The target is a plasmid stabilization system protein from Bacillales.

Target sequence: MYDLKIDKQAAMYLKKADELTRKKLINALTELAEAPFSDPNVKRLKGYTDLFRKRVGDFRIIFEINQGNLIVLILKIGSPSDIYKK

Starting nanobody, numbered sequentially along the chain: QLQLVESGGGLVQPGGSLRLSCEASGFTDFTLAEGWYRQAPGKQRELVAFILDKGLTNYADSVKGRFTISRDNAKNTVYLQMNSLRPEDTAIYYCAKLVLEPEGDLYRLRLYWGKGTPVTVSS

Structure prediction before any mutation:
Amino acid sequence: MYDLKIDKQAAMYLKKADELTRKKLINALTELAEAPFSDPNVKRLKGYTDLFRKRVGDFRIIFEINQGNLIVLILKIGSPSDIYKK
Amino acid sequence: QLQLVESGGGLVQPGGSLRLSCEASGFTDFTLAEGWYRQAPGKQRELVAFILDKGLTNYADSVKGRFTISRDNAKNTVYLQMNSLRPEDTAIYYCAKLVLEPEGDLYRLRLYWGKGTPVTVSS
């Protein structure tokens, strides 16, 4: 089971989400902590070595995995139109 | 000094009712969800019900229609009303609170547990 660390953007997203979205995201985060490599909704982001995304309905979770320390670092949560912007 | 204190467990006959209470104290960080888990002898701890901070509820299939979770924000207390109890509901019931805690420049998602209150449903 992996330790979940959460970046400020993702934490703020969780705090501000409506309750149905938050329920889905909590379930998805729990699944990532248990088995990030076994999750069929997880894919590595093209062009990146260490970045992954998990699809959760209309939302995406962007994260890193540190296997050596058993850490999943949640970097960003958002809709597809928002998550790839900077 | 974070505490979750359960009460209301006991011995009850099949078909009976119990109301569990969980009083939270010392929590200052954002609570995402709170609820109840149970663990029967020789089994893994399982989710019974949870309630989100704005009131959305969720129940395990095995308790739907029989158990009701509710919260009194003024008392920092979560309740589990258990009706139509069955022998298979026999377990230790744990209050739980899922908290989003600051940790340096990051956050950690933490699950806190109470000590548990035993519930026995038997003739």
């Amino acid at each position: 089971m992996y330790d979940l660390k959460i970046d400020k953007q993702a934490a703020m997203y969780l705090k501000k989400a409506d309750e149905l979205t938050r329920k889905k995201l909590i379930n998805a985060l729990t699944e990532l902590a248990e088995a990030p490599f076994s999750d069929p909704n997880v894919k590595r982001l093209k062009g990146y070595t260490d970045l992954f995304r998990k699809r959760v309905g209309d939302f995406r979770i962007i994260f890193e995995i540190n296997q050596g320390n058993l850490i999943v670092l949640i970097l960003k949560i958002g809709s597809p139109s928002d998550i790839y912007k900077k | 000094q974070l505490q979750l204190v359960e009460s209301g467990g006991g011995l009850v006959q099949p078909g009976g009712s119990l109301r569990l209470s969980c009083e939270a104290s010392g929590f200052t960080d954002f609570t995402l969800a709170e609820g109840w888990y149970r663990q029967a002898p020789g089994k893994q701890r399982e989710l019974v019900a949870f309630i989100l901070d704005k009131g959305l509820t969720n129940y395990a299939d095995s308790v739907k229609g029989r158990f009701t979770i509710s919260r009194d924000n003024a008392k920092n207390t979560v309740y589990l009303q258990m009706n139509s109890l069955r022998p298979e509901d026999t377990a230790i019931y744990y209050c739980a609170k899922l908290v989003l805690e600051p940790e340096g420049d990051l956050y950690r998602l933490r699950l806190y547990w109470g000590k548990g209150t035993p519930v026995t449903v038997s003739s």

Every structure and binding effect described here is a computational prediction, and none is a measurement.

The first design combines L32F, D53S and Y107K. The binder's Leu32 and Asp53 both meet target Arg22, the latter through a salt bridge, while its Tyr107 rests against target Ile6, Lys8 and Ala11 and shares a backbone hydrogen bond with Ile6. Predicted affinity is far lower. The nanobody cannot be placed reliably, so the cause is unclear, though a new lysine may be unwelcome near the target's lysines.

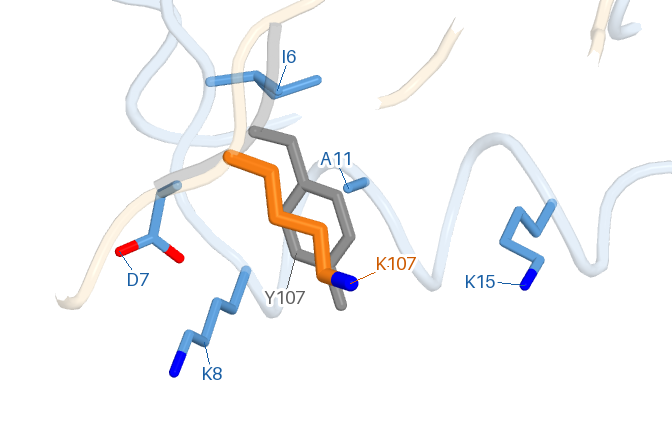
Y107K near target Ile6, Asp7, Lys8, Ala11 and Lys15, with the old side chain gray, the new one orange and target residues blue. These views use one predicted model apiece and draw its polar contacts as dashes; some don't hold up in repeat predictions, and the text doesn't count them.

L111R changes a leucine in the binder's CDR3 loop that has no lasting contact with the target. The mutation is predicted to be neutral, and the starting design remains the running best. The arginine only grazes target Thr30, probably too lightly to matter.

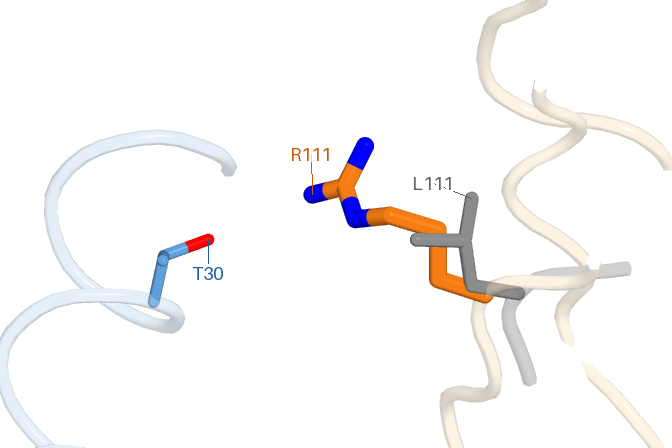
L111R beside target Thr30.

Next come L32W, F50Q and E103Y. Binder Leu32 touches target Arg22, Phe50 lies against target Lys23, and Glu103 forms a salt bridge with target Lys5. This design is predicted to bind more weakly. The tryptophan adds contact with target Ile26, but the glutamine finds no steady partner and the tyrosine meets Lys5 without pairing charges. Binder Leu52, Leu56 and Asn58 also lose interactions with Lys23, suggesting that a looser hold on the two lysines outweighs the gain.

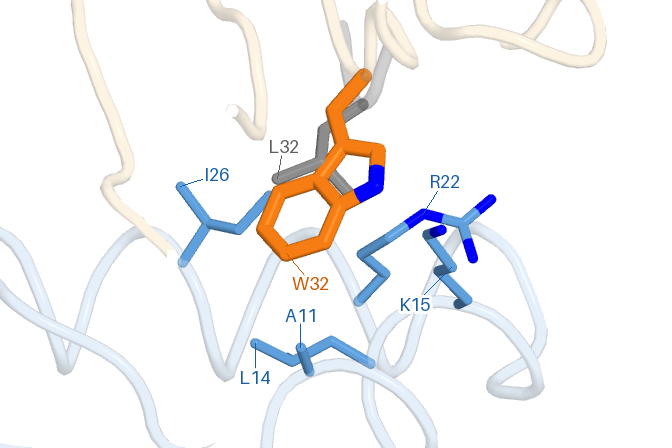
L32W among target Ala11, Leu14, Lys15, Arg22 and Ile26.

K54E, L106T and Y107E span CDR2 and CDR3. The backbone of binder Lys54 hydrogen-bonds to target Glu19, Leu106 sits against target Ile6 and Leu73, and Tyr107 covers target Ile6, Lys8 and Ala11. The modelled interface deteriorates sharply, leaving no dependable arrangement to inspect. Repulsion between the new Glu54 and target Glu19 is one possible cause.

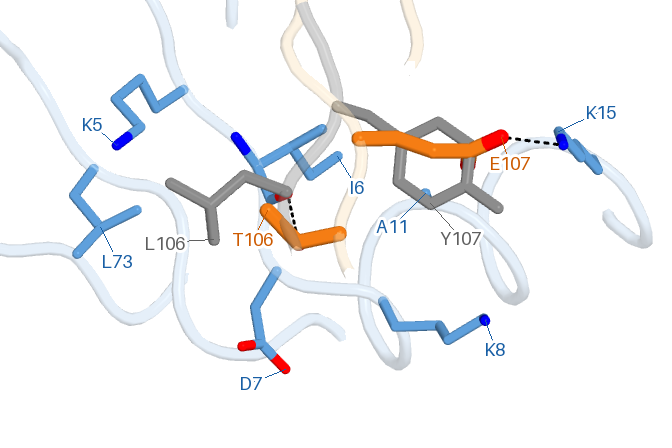
Y107E and L106T with target Lys5, Ile6, Lys8, Lys15 and Leu73.

Another design replaces three binder leucines through L52D, L98I and L106K. The first contacts target Glu19 and Lys23, the second target Ile26, and the third target Ile6 and Leu73. The set is predicted to be strongly deleterious. No trustworthy complex emerges, but an acid beside target Glu19 and a lysine near target Lys5 could both bring like charges together.

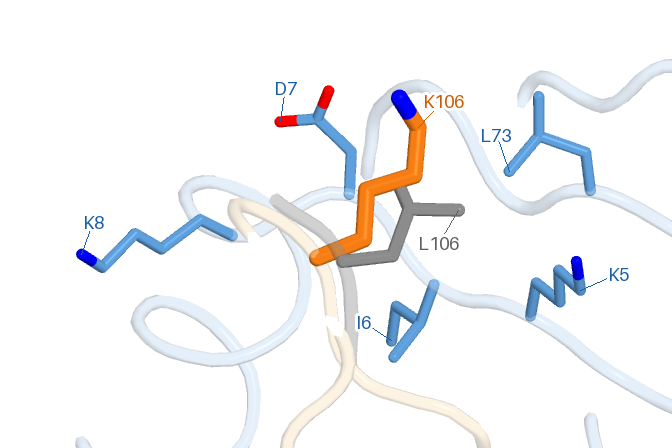
L106K with target Lys5, Ile6, Asp7, Lys8 and Leu73.

L109M alters a CDR3 leucine that leans on target Leu4. The design is predicted to bind more tightly and becomes the running best. Met109 contacts Leu29 in a target helix, and elsewhere the backbone of binder Asp53 gains a hydrogen bond to target Glu19. Methionine is longer and more flexible than leucine, which may let it settle farther into this hydrophobic patch.

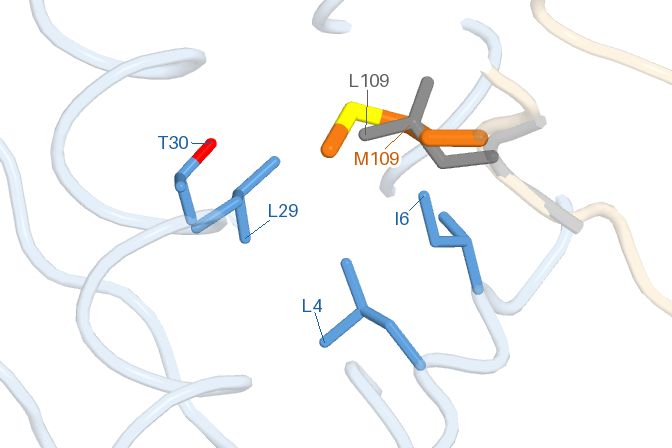
L109M among target Leu4, Ile6, Leu29 and Thr30.

With Met109 in place, Y107E is tried alone. Here the tyrosine touches target Lys8 and Ala11 and bonds through its backbone to target Ile6. Predicted affinity is essentially unchanged, so the mutation is not kept. The glutamate preserves the backbone bond and adds a salt bridge to target Lys15, but binder Phe30 and Leu32 lose contact with target Arg22. The gains and losses may cancel.

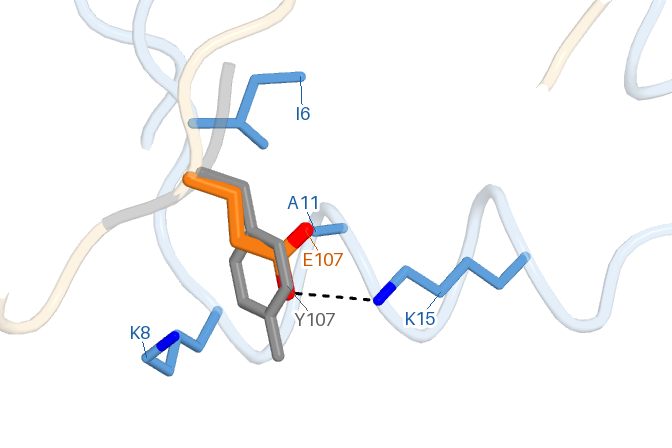
Y107E with target Ile6, Lys8, Ala11 and Lys15.

F30W, R108L and M109Q follow. Binder Phe30 lies against target Lys15 and Arg22, Arg108 sits near the similarly charged target Lys5, and Met109 touches target Leu29. The combination is predicted to bind worse. Leu108 removes the charge conflict, Trp30 trades Arg22 for target Leu14, and Gln109 gives up Leu29 while contacting target Leu4 and bonding to its backbone. A polar amide may suit this patch poorly, although the other mutations could share the blame.

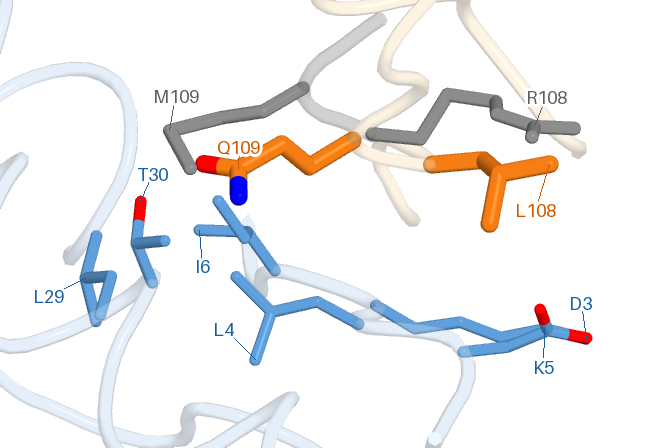
M109Q and R108L with target Asp3, Leu4, Lys5 and Leu29.

D53P and N58D are then combined with Y107E. Binder Asp53 pairs with target Arg22 and makes a backbone hydrogen bond to target Glu19, whose negative charge lies close to its own. Asn58 hydrogen-bonds to target Lys23, and Tyr107 meets target Ile6, Lys8 and Ala11. The modelled interface improves, and all three mutations join the running best.

Asp58 now forms a salt bridge with target Lys23 and Glu107 forms one with target Lys15, while Pro53 only brushes Glu19 and Arg22. Pairing two lysines and removing an acid from beside Glu19 plausibly repays the lost bonds. Since Y107E alone is predicted to be neutral, the gain seems to need at least one of the CDR2 mutations.

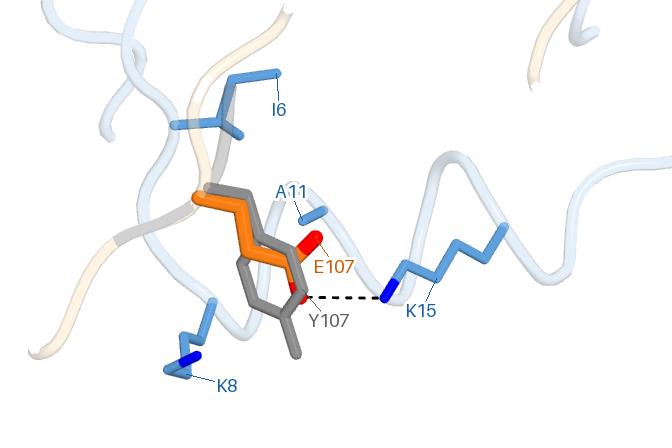
Y107E alongside target Ile6, Lys8, Ala11 and Lys15.

L32W, F50M and R108H are made on this new background, where binder Leu32 touches target Leu14, Phe50 rests on target Lys23, and Arg108 has a salt bridge with target Asp3. Predicted affinity is much lower, and the binding geometry is too uncertain to explain why. Like the earlier design containing L32W, this one also removes Phe50, so their effects cannot be separated.

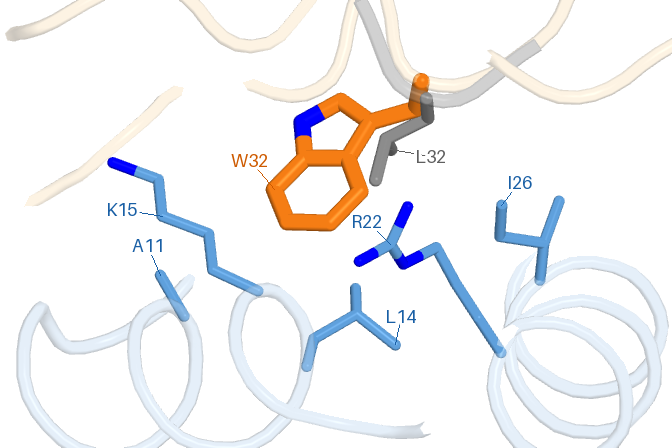
L32W with target Ala11, Leu14, Lys15, Arg22 and Ile26.

L32N, F50S and L56Y revisit the binder's contacts with target Leu14 and Lys23 and also change Leu56, which lies across target Glu19, Leu20 and Lys23. The design is predicted to bind far more weakly and has no well-defined position on the target. Small polar residues at 32 and 50 would strip away nonpolar surface, which may be part of the reason.

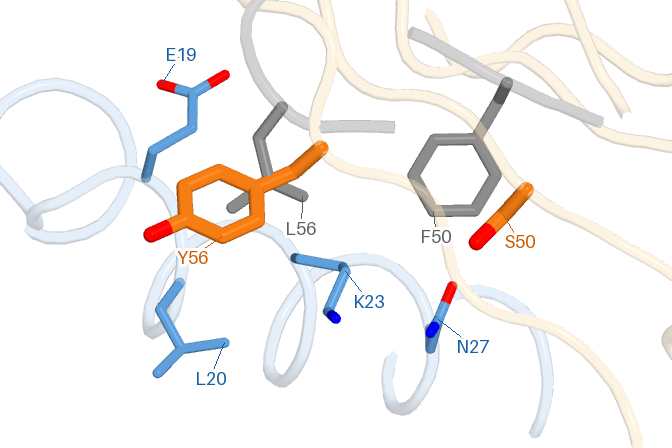
L56Y and F50S near target Glu19, Leu20, Lys23 and Asn27.

G55N adds a side chain to a CDR2 glycine that is only in faint contact with target Glu19. Its predicted effect is neutral, and the glycine stays. Asn55 hydrogen-bonds to Glu19 through its backbone, something glycine can also do, so the side chain probably adds little.

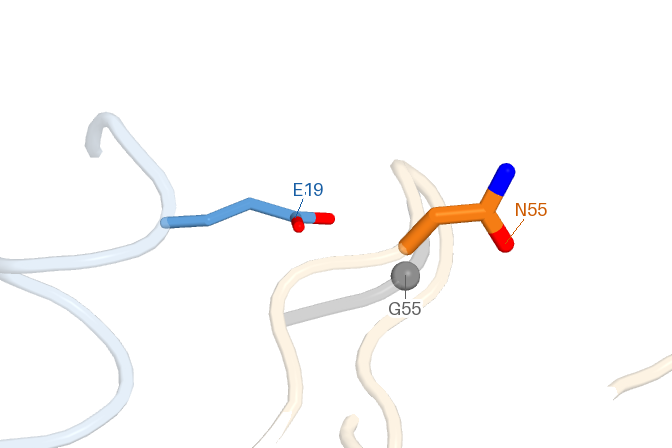
G55N beside target Glu19.

L52E replaces a binder leucine that lies against target Glu19 and Arg22. This single mutation is predicted to be highly deleterious. The glutamate gains a salt bridge with Arg22 and a hydrogen bond to the backbone of target Lys23, but it also sits close to the negative Glu19. Repulsion, together with the cost of pulling a charge out of water, likely outweighs the new bonds.

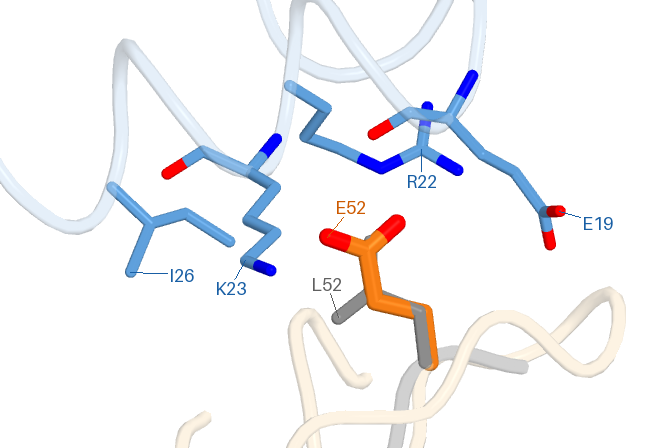
L52E among target Glu19, Arg22, Lys23 and Ile26.

D105E, L106T and L111R all fall in CDR3. Asp105 skims target Lys8, Leu106 contacts target Lys5, Ile6 and Leu73, and Leu111 has no steady partner. Predicted affinity is higher, making this the running best.

Arg111 now hydrogen-bonds to target Thr30, Glu105 still only skims Lys8, and Thr106 keeps just the Ile6 contact. Binder Arg108 loses its salt bridge to target Asp3. The new hydrogen bond may help, but L111R alone is predicted to be neutral in the starting design, and the contacts do not fully explain the gain.

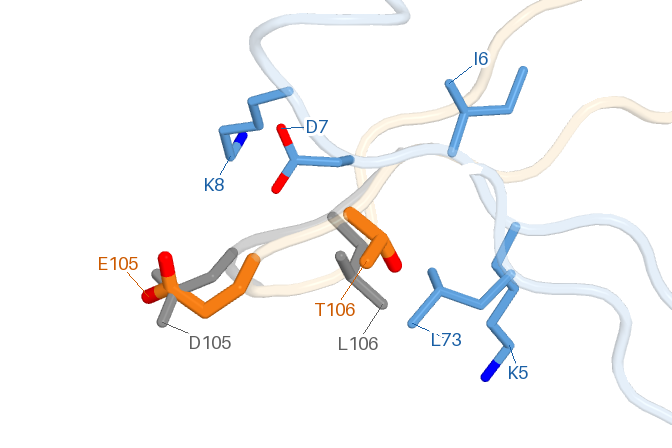
L106T and D105E with target Lys5, Ile6, Asp7, Lys8 and Leu73.

The next design carries K54Y, G104I and M109W. Binder Lys54 contacts target Glu19, Gly104 lies at the edge of target Lys8, and Met109 touches target Leu4 and Leu29, with a backbone bond to Leu4. It is predicted to bind worse. Positions 54 and 104 keep their contacts, while the tryptophan additionally reaches target Ile6 and Ile26. Nothing here clearly accounts for the decline, though the large ring might crowd the patch, or losing glycine might strain the loop.

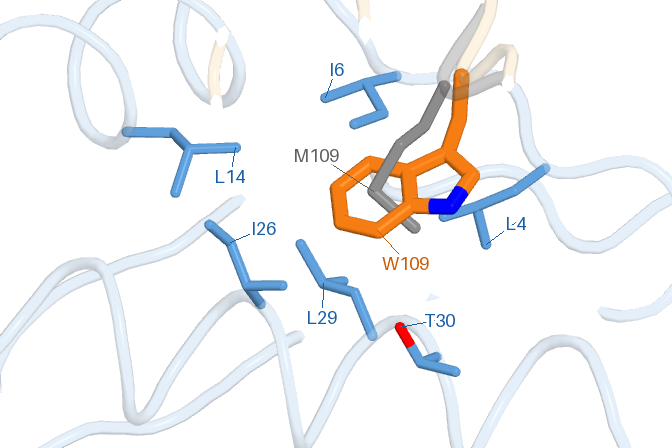
M109W among target Leu4, Ile6, Leu14, Ile26, Leu29 and Thr30.

F30I, G55A and D58N change three binder contacts: Phe30 against target Lys15 and Arg22, the Gly55 backbone bond to target Glu19, and the Asp58 salt bridge to target Lys23. The modelled interface deteriorates greatly. Ile30 no longer reaches Arg22, Ala55 loses the hydrogen bond, and Asn58 touches Lys23 without a charge to pair with it. Any of these losses could contribute.

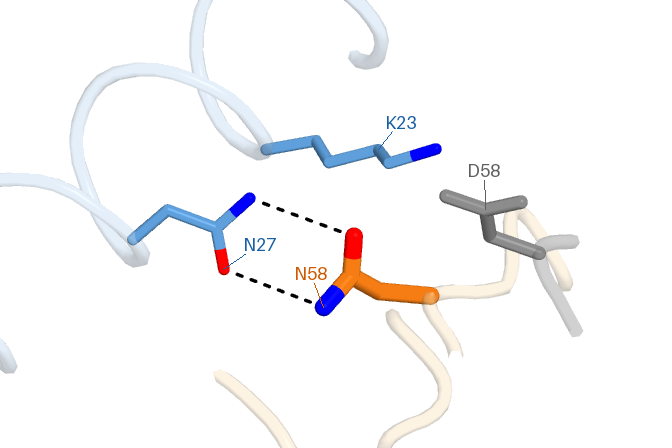
D58N near target Lys23 and Asn27.

In G55D, T106V and M109D, the binder residues being replaced contact target Glu19, Ile6, and the pair Leu4 and Leu29, respectively. The design is predicted to bind far worse, and its placement is unreliable. Both aspartates are plausible culprits, since one would face another acid and the other a hydrophobic patch.

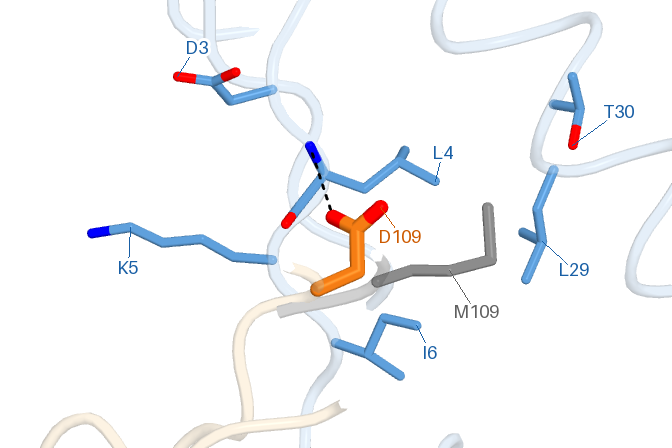
M109D with target Asp3, Leu4, Lys5, Ile6, Leu29 and Thr30.

K54Y, L56H and M109I are tried together. Binder Lys54 and Leu56 hold target Glu19 through their backbones, Leu56 also touches target Leu20, and Met109 spans target Leu4 and Leu29. Predicted affinity is far lower, with no credible complex to examine. Histidine may be a poor partner for Leu20, and branched isoleucine may lack methionine's reach, but both ideas are conjecture.

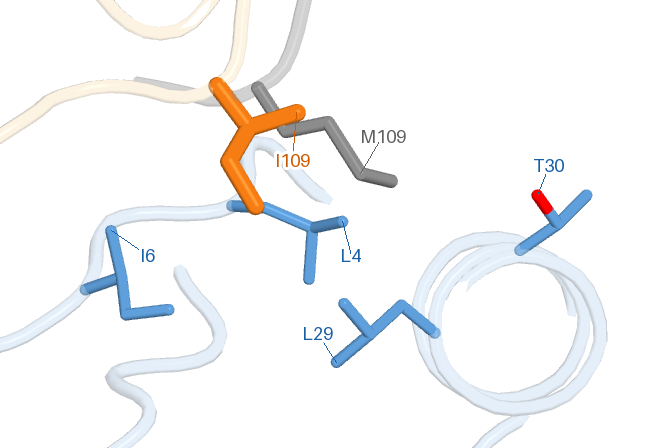
M109I with target Leu4, Ile6, Leu29 and Thr30.

The best design overall carries D53P, N58D, D105E, L106T, Y107E, L109M and L111R. It is predicted to bind much more tightly than the starting nanobody, and its interface is modelled with confidence.

Final sequence: QLQLVESGGGLVQPGGSLRLSCEASGFTDFTLAEGWYRQAPGKQRELVAFILPKGLTDYADSVKGRFTISRDNAKNTVYLQMNSLRPEDTAIYYCAKLVLEPEGETERMRRYWGKGTPVTVSS

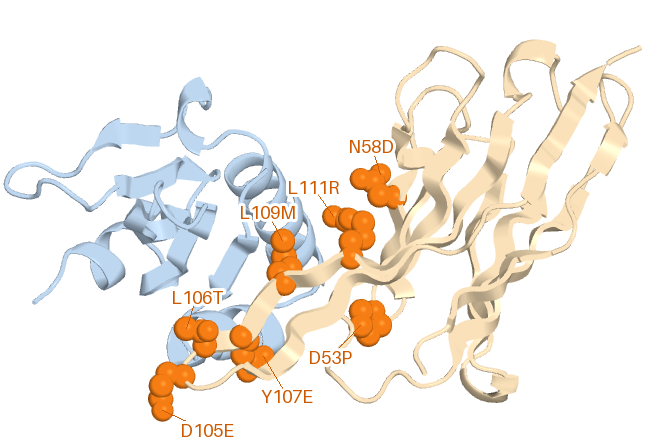
The whole final complex, with the target pale blue, the binder pale orange and side chains that differ from the start as orange spheres.

Against this target, the predictions favor a CDR3 whose backbone bonds to target Ile6 and Leu4 from positions 107 and 109. Position 109 does best with flexible, hydrophobic methionine reaching target Leu29. Designs with glutamine, aspartate, isoleucine or tryptophan there fare worse, though always alongside other mutations. Around this core, the favored binder pairs acids with target lysines (Asp58 with Lys23, Glu103 with Lys5 and Glu107 with Lys15) and offers Arg111 to target Thr30.

Along the target's helices, the predictions favor keeping the binder's nonpolar Phe30, Leu32, Phe50, Leu52, Leu56 and Leu98, and holding target Glu19 with the backbone of positions 54 to 56. They argue against acidic side chains near Glu19, most clearly at position 52. Although the site is rich in positive charge, an added acid looks useful only where it can reach a positive partner without also meeting a negative one.